# Antibody substitutions against a SUI1 domain-containing protein

One loop aspartate stands out in the lysine-rich site on this SUI1 domain-containing protein, and both chains of the starting antibody Fv reach it. All structures and effects here are computed rather than measured, so real binding may differ.

Target: MKSLEDQLKNLFPDHEPKEVPETEEESTIWMQDDPLICKYEKRKGKPITIIEGYTGADSDFKILAKEIKQLLSVGGSFKNEQIIIQGDYRDKIMQFLKDKGFKVKRVGG

Starting Fv: VH: QVQLVQSGAEVKKPGASVKVSCKAFGYTFTSYRIHWVRQAPGQGLEWVGWIIAETGRTKYAQKFQGRVTMTRDTSISTAYMELSRLRSDDTAVYYCARLVITVDDQRLDVWGQGTMVTVSS VL: DIQMTQSPSSVSASVGDRVTIACRASQDIDNSVNWYQQRPGKAPQLLIYAASKLQSGVPSRFSGSGSGTDFTLTINSLQPEDFATYYCQQDYTASDTFGGGTKLEIK

In silico complex, binder last:
Amino acid sequence: MKSLEDQLKNLFPDHEPKEVPETEEESTIWMQDDPLICKYEKRKGKPITIIEGYTGADSDFKILAKEIKQLLSVGGSFKNEQIIIQGDYRDKIMQFLKDKGFKVKRVGG
Amino acid sequence: QVQLVQSGAEVKKPGASVKVSCKAFGYTFTSYRIHWVRQAPGQGLEWVGWIIAETGRTKYAQKFQGRVTMTRDTSISTAYMELSRLRSDDTAVYYCARLVITVDDQRLDVWGQGTMVTVSS
Amino acid sequence: DIQMTQSPSSVSASVGDRVTIACRASQDIDNSVNWYQQRPGKAPQLLIYAASKLQSGVPSRFSGSGSGTDFTLTINSLQPEDFATYYCQQDYTASDTFGGGTKLEIK
């Protein structure tokens, strides 16, 4: 007869199913081979940093957006397949993305 | 002095595994990525993969996917590459190299001395 | 994967010559090319990064140029220590690729 602990483990296998990376934040944002694009714009005189070119799941890119906003303590949004960050943070964002293993290309000046 | 020092030469039979080490000196190991590159006798350089020292995240060349495992031990500033199910065409010198990343560029600026792995029956 | 094609595969030259080695990428890789020198029996050493930037400690007789798909390494006034094999490398994508190498031999 199996122990009560073993029986309870068998009855309550409350382990997350093996699936998409959004369930494993620290290790699982899908890392594309091609570069992300990091560019700068001014909108109504205010600088913004735009990250685009992600070819993985939108859920992964939204996790990346959340991490960038937390890193910088700034506002931003996910819109039109782009991460849009308030301010000129190209260097910090590019370094952060590169440190995670992405390739990143600067576009514009 | 920034330096990468690799483990000594290995002789293996087909079907075995080999684990090569690469110990870093003179810099903050967790701030850089380590690449592994091999060179068969008389041949060119072939990229095997990289590991991010801080996180352990890896990327492998497709050719080695499923046979290579890269790990590291940050407490001793050492990276490892293990290659399994060896065959004679895995005979090569295996190099580790440090990747320097800036916002504008990146490059393999420091290389280990290489580790000869010979696979023969 | 991006293929990097080096030419020539070997070249014979004399001390004092100017030598140009070419590398062609199978797609546009911007300036994401590095160049390495490997002397016989030694590990590779970085010469040029980002197509044209000279690594610290590398003699100014080495230079790199190109963007897009076509890249060159030029050695002005060849010295005895320059007889080695030279490799280009793309780092545009997360999967690196090296060229096949160019062996520079003394005539």
């Amino acid at each position: 007869m199996k122990s009560l602990e073993d029986q309870l483990k068998n009855l309550f296998p409350d382990h997350e199913p093996k699936e998409v990376p959004e369930t494993e934040e620290e290790s699982t944002i899908w890392m594309q081979d091609d570069p992300l694009i990091c560019k700068y714009e001014k909108r109504k005189g205010k600088p913004i940093t735009i990250i685009e070119g992600y070819t993985g799941a939108d859920s992964d890119f939204k996790i990346l957006a959340k991490e960038i906003k937390q890193l910088l303590s700034v506002g931003g949004s996910f819109k039109n397949e782009q991460i849009i960050i308030q301010g000129d943070y190209r260097d910090k964002i590019m370094q952060f993305l590169k440190d995670k293993g992405f390739k990143v290309k600067r576009v514009g000046g | 002095q920034v330096q990468l020092v690799q483990s000594g030469a290995e002789v293996k039979k087909p079907g075995a595994s080999v684990k090569v080490s690469c110990k870093a000196f003179g810099y903050t190991f967790t701030s850089y990525r380590i690449h592994w590159v091999r060179q068969a006798p008389g041949q060119g350089l072939e990229w095997v993969g990289w590991i991010i020292a801080e996180t352990g995240r890896t990327k492998y060349a497709q050719k080695f996917q499923g046979r290579v495992t890269m790990t590291r031990d940050t407490s001793i500033s050492t990276a490892y590459m293990e290659l399994s199910r060896l065959r004679s065409d895995d005979t090569a010198v295996y190099y580790c190299a440090r990747l320097v990343i800036t916002v504008d560029d990146q490059r393999l600026d420091v290389w280990g001395q290489g580790t000869m792995v010979t696979v023969s029956s | 994967d991006i293929q990097m094609t080096q030419s020539p595969s070997s070249v014979s030259a004399s001390v004092g010559d100017r030598v140009t080695i070419a590398c062609r990428a199978s797609q546009d890789i911007d300036n994401s090319v590095n160049w390495y020198q490997q002397r016989p029996g030694k590990a590779p050493q970085l010469l040029i990064y980002a197509a044209s930037k000279l690594q610290s400690g590398v003699p100014s007789r080495f230079s790199g140029s190109g963007s897009g798909t076509d890249f060159t390494l030029t050695i002005n006034s060849l010295q005895p220590e320059d007889f080695a094999t030279y490799y280009c490398q793309q780092d545009y994508t997360a999967s690196d690729t090296f060229g096949g190498g160019t062996k520079l031999e003394i005539k």

Numbering is sequential along each chain, with no antibody scheme applied. The starting Fv is the first lead.

## Step 1: arginine in place of light Asp30

The predicted effect on binding is strongly unfavorable. Light Asp30, in CDR-L1, rests against target Lys105, so arginine plausibly brings charge repulsion. The variant has no reliable pose and is dropped.

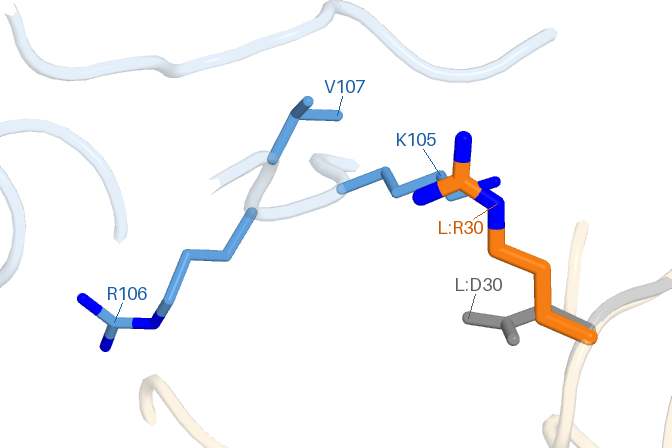
Arginine (orange) in place of light Asp30 (gray), overlaid on the earlier pose near target Lys105 and Arg106 (blue). Each close-up shows one of several predicted models, with close polar atoms joined by dashes; the text counts only contacts that most of the models share.

## Step 2: tyrosine in place of heavy Trp50

Predicted recognition is far poorer, with no dependable pose. Heavy Trp50, in CDR-H2, only grazes target Gly101, which hardly explains the loss. It may support neighboring loops, and it stays.

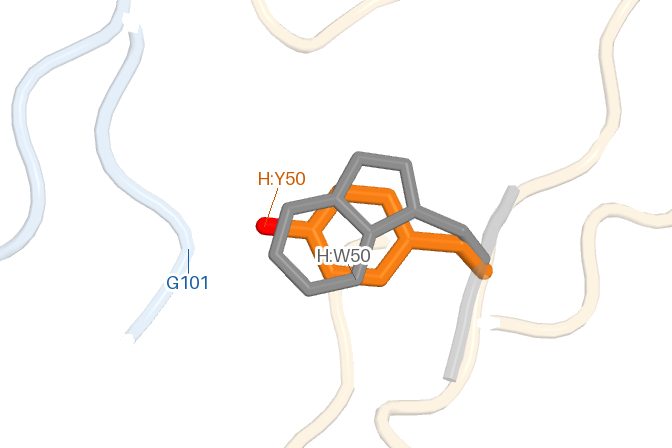
Tyrosine in place of heavy Trp50, overlaid near target Gly101.

## Step 3: aspartate in place of heavy Val103

This substitution is expected to weaken the complex greatly. The CDR-H3 valine lies against target Asp91 and hydrogen-bonds through its backbone to target Lys98. The variant's pose is uncertain, but two adjacent carboxylates would probably repel. Valine stays.

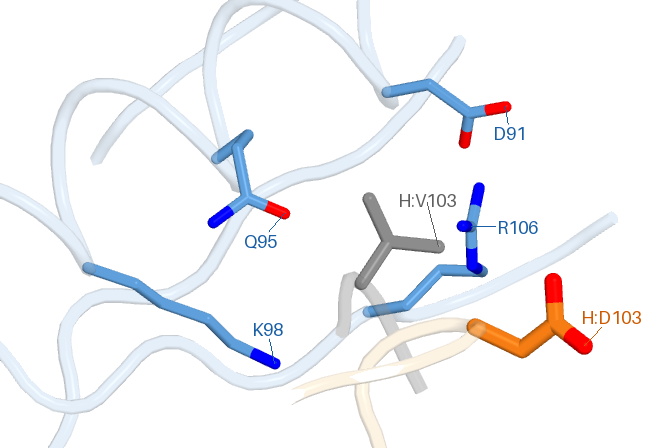
Aspartate in place of heavy Val103, overlaid near target Asp91 and Lys98.

## Step 4: valine in place of light Tyr92

Introducing valine sharply lowers predicted affinity and leaves no convincing pose. The CDR-L3 tyrosine sits against target Pro35. Aromatic rings pair well with proline, and valine is probably too short to compensate. Tyrosine is kept.

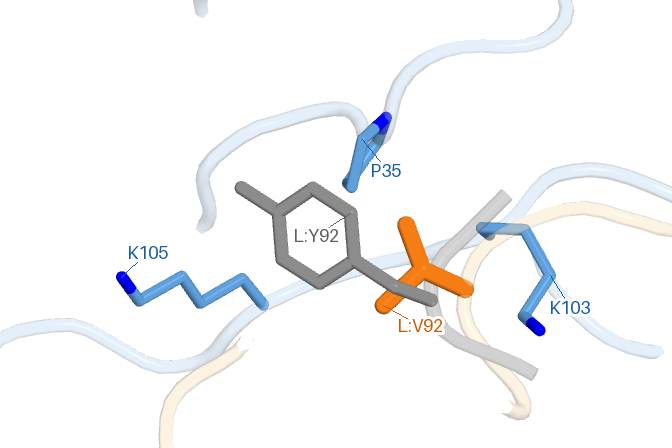
Valine in place of light Tyr92, overlaid near target Pro35.

## Step 5: histidine, tyrosine and tyrosine in place of heavy Ile101, Thr102 and Val103; glutamate in place of light Asp30

Modelled affinity sinks far below the current lead, which stands. All three original heavy residues contact target Lys98, while light Asp30 meets target Lys105. Three rings may crowd CDR-H3, but the pose is unresolved and no single substitution can be blamed.

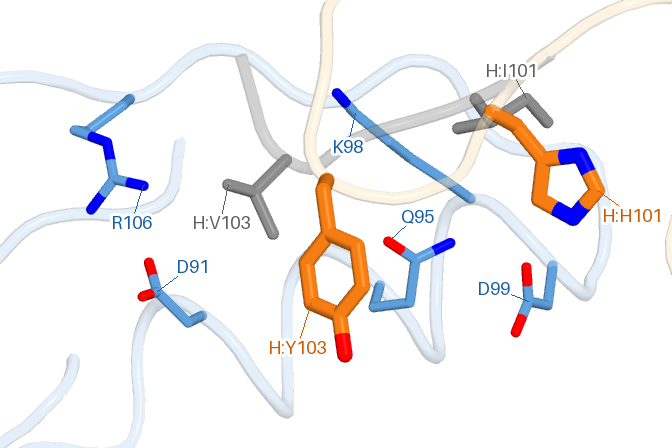
Histidine and tyrosine in place of heavy Ile101 and Val103, overlaid near target Asp91 and Lys98.

## Step 6: phenylalanine in place of heavy Trp50

The computed call on binding is strongly unfavorable, without a trustworthy pose. Both smaller aromatics fare badly, suggesting that tryptophan's larger ring system matters beyond its faint contact with target Gly101. The current lead holds.

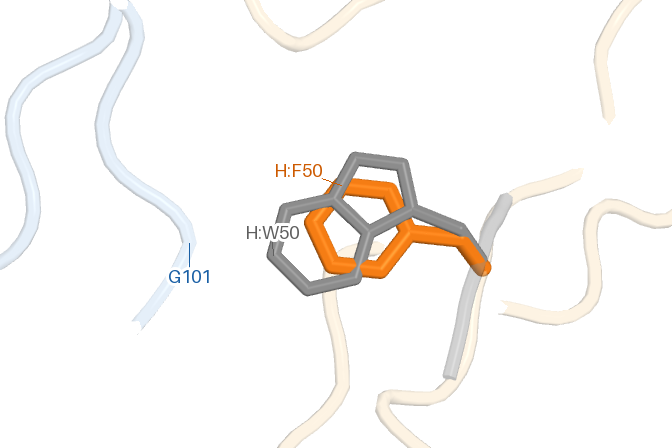
Phenylalanine in place of heavy Trp50, overlaid near target Gly101.

## Step 7: tyrosine in place of heavy Arg57

Predicted recognition is far better, and this becomes the current lead. The CDR-H2 arginine touches target Met31 and hydrogen-bonds to the backbone of target Lys100, but sits near that lysine's positive charge. Tyrosine keeps only the methionine contact, so relief from repulsion may outweigh the lost bond. Meanwhile, target Asp33 gains a hydrogen bond from the light Ala94 backbone and loses one from light Thr93.

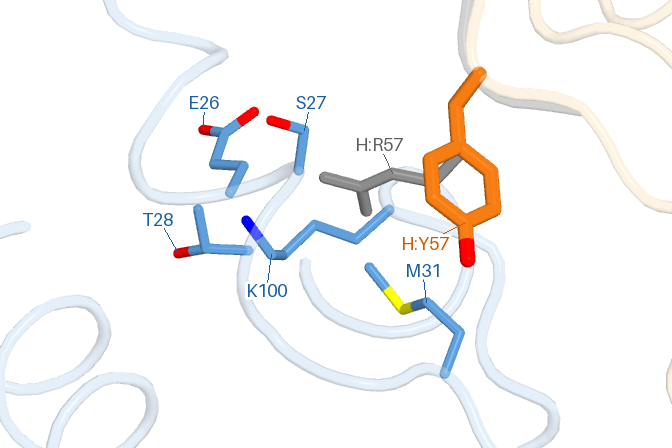
Tyrosine in place of heavy Arg57, with target Met31 and Lys100.

## Step 8: isoleucine in place of light Ala94

Expect the complex to be about as strong as before. Isoleucine extends CDR-L3 packing from target Asp33 to Met31, Phe102 and Lys103. However, target Asp33 loses one hydrogen bond from this position and its salt bridge with heavy Lys59, perhaps cancelling the gain. The current lead keeps alanine.

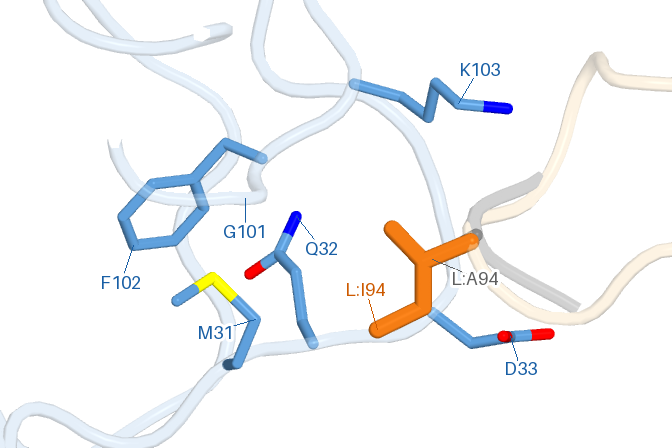
Isoleucine in place of light Ala94, with target Met31, Asp33, Phe102 and Lys103.

## Step 9: leucine in place of heavy Arg33; tryptophan, tyrosine and arginine in place of light Thr93, Ala94 and Ser95

Introducing this set greatly lowers predicted affinity, and it is discarded. Heavy Arg33, in CDR-H1, hydrogen-bonds to the backbone of target Lys98, which a leucine side chain cannot do. The three small light residues cradle target Asp33, where bulky replacements may not fit. With no reliable pose, the cause remains open.

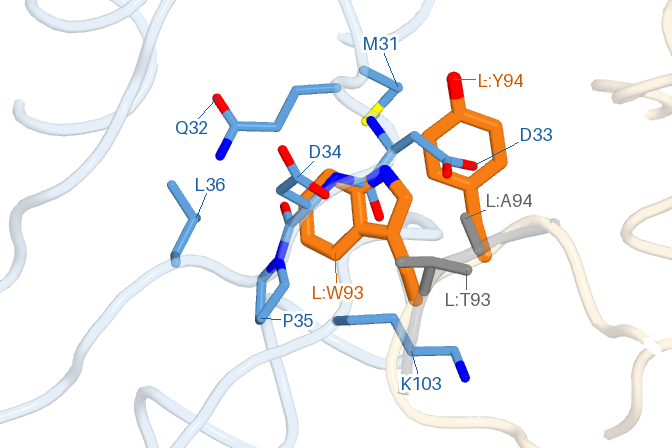
Tryptophan and tyrosine in place of light Thr93 and Ala94, overlaid near target Asp33 and Pro35.

## Step 10: glutamate in place of heavy Gln106

Predicted affinity rises above the current lead, so glutamate carries forward. The CDR-H3 glutamine simply touches target Lys103. Glutamate, similarly sized but charged, lies against target Lys98 and Lys103 and forms salt bridges with both, a likely source of the gain. Light Ser32 and Tyr92 also pick up contacts with target Lys105.

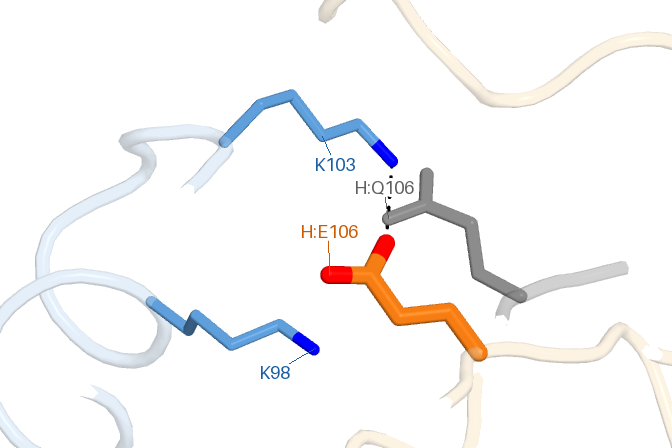
Glutamate in place of heavy Gln106, with target Lys98 and Lys103.

## Step 11: arginine in place of heavy Tyr57

The computed call on binding is neutral, and tyrosine stays. Either residue touches target Met31. This time arginine shows no close charge conflict with target Lys100, which may explain the contrast with step 7.

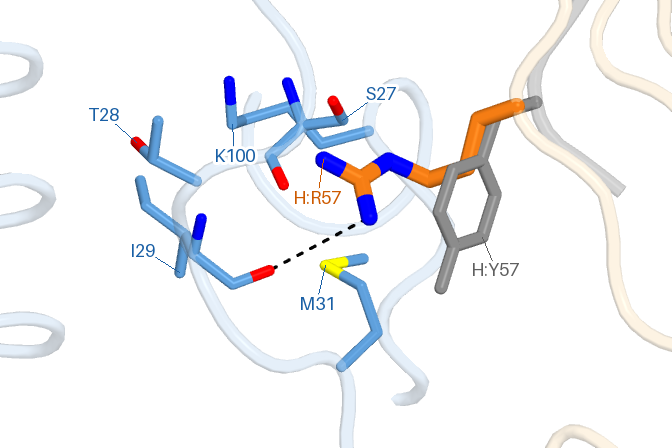
Arginine in place of heavy Tyr57, with target Met31 and Lys100.

## Step 12: aspartate in place of heavy Glu106

Predicted recognition is intact. The shorter acid keeps the salt bridges to target Lys98 and Lys103 but loses the packing, and light Asp30 slips off target Lys105. Charge seems to matter more than length here. Glutamate remains in the current lead.

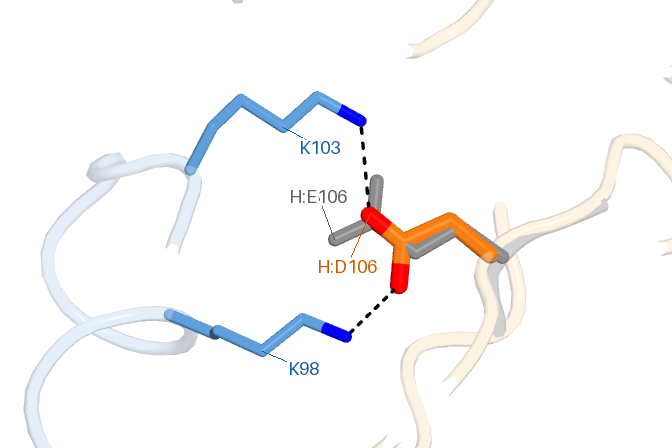
Aspartate in place of heavy Glu106, with target Lys98 and Lys103.

## Step 13: arginine in place of heavy Tyr57; threonine, isoleucine and glutamate in place of light Asp91, Ala94 and Asp96

Together these are expected to strengthen the complex, and all carry forward. Light Asp96, in CDR-L3, has no steady target contact, whereas the longer glutamate forms a salt bridge with target Lys103. Light Ile94 adds packing against target Met31 and Lys103. Light Thr91 preserves a backbone hydrogen bond to that lysine, and heavy Arg57 still meets the methionine.

Elsewhere, heavy Trp50 settles against target Met31 and Gly101, heavy Lys59 trades its bridge with target Asp33 for a hydrogen bond to the Met31 backbone, and heavy Glu106 releases target Lys98. The new salt bridge is a plausible contributor, but this step cannot apportion credit.

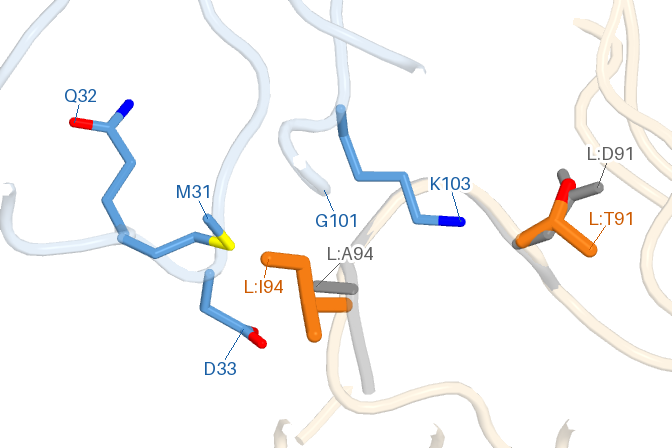
Threonine and isoleucine in place of light Asp91 and Ala94, with target Met31, Asp33 and Lys103.

## Step 14: tryptophans in place of heavy Arg57 and Lys59; tyrosines in place of heavy Val103 and light Ser95

Introducing these rings steeply lowers predicted affinity, and none is kept. In the current lead, heavy Arg57 and Lys59 contact target Met31, heavy Val103 fits against target Asp91, Met94 and Gln95, and light Ser95 hydrogen-bonds to target Asp33. Crowding is plausible, though no credible pose confirms it.

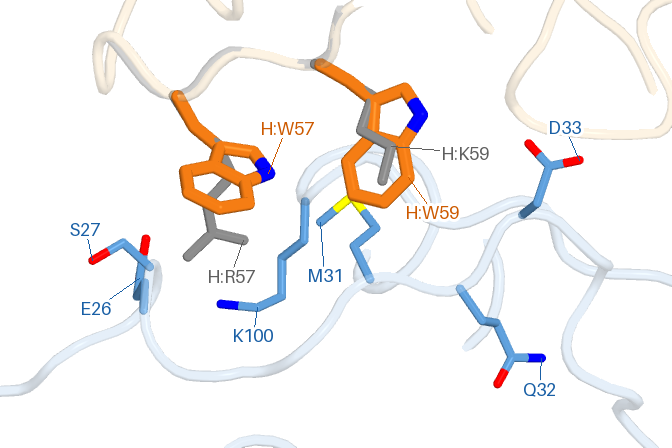
Tryptophans in place of heavy Arg57 and Lys59, overlaid near target Met31 and Asp33.

## Step 15: arginine in place of light Glu96

Modelled affinity falls below the current lead, so glutamate stays. The salt bridge with target Lys103 gives way to neighboring positive charges, suggesting that the acid is useful. Heavy Glu106 regains target Lys98, while heavy Lys59 loses its bond to target Met31.

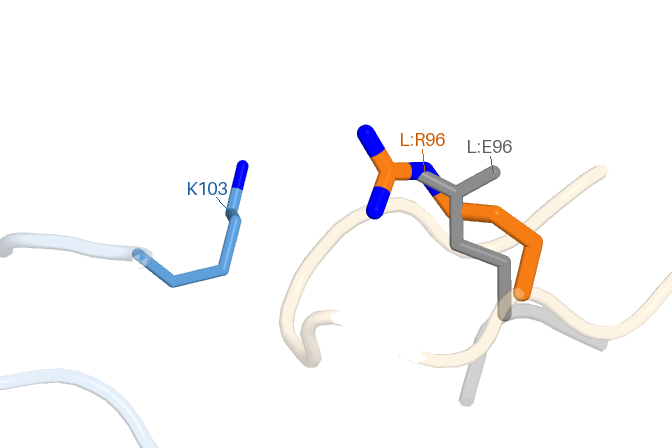
Arginine in place of light Glu96, with target Lys103.

## What the target wants

The step 13 design ranks highest, with predicted binding far better than the start.

Its sequence: VH: QVQLVQSGAEVKKPGASVKVSCKAFGYTFTSYRIHWVRQAPGQGLEWVGWIIAETGRTKYAQKFQGRVTMTRDTSISTAYMELSRLRSDDTAVYYCARLVITVDDERLDVWGQGTMVTVSS VL: DIQMTQSPSSVSASVGDRVTIACRASQDIDNSVNWYQQRPGKAPQLLIYAASKLQSGVPSRFSGSGSGTDFTLTINSLQPEDFATYYCQQTYTISETFGGGTKLEIK

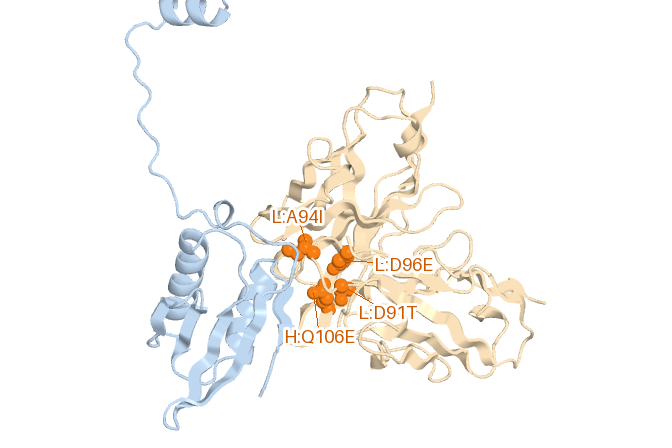
The final complex, with the target pale blue, the binder pale orange and side chains that differ from the start as orange spheres.

The predictions favor acids facing the target's basic residues: glutamate or aspartate at heavy 106 and glutamate at light 96 for target Lys103, with heavy Asp104 paired to target Arg106. Around target Asp33, they favor a CDR-L3 that offers backbone and serine hydrogen bonds, with alanine or isoleucine at light 94.

They also favor keeping heavy Trp50, light Tyr92 and compact heavy Val103 for packing, while heavy Arg33 and CDR-H3 hold target Lys98. Heavy 57 accepts tyrosine or, depending on context, arginine. Avoid arginine at light 30 or 96, aspartate facing target Asp91, and several bulky substitutions at once.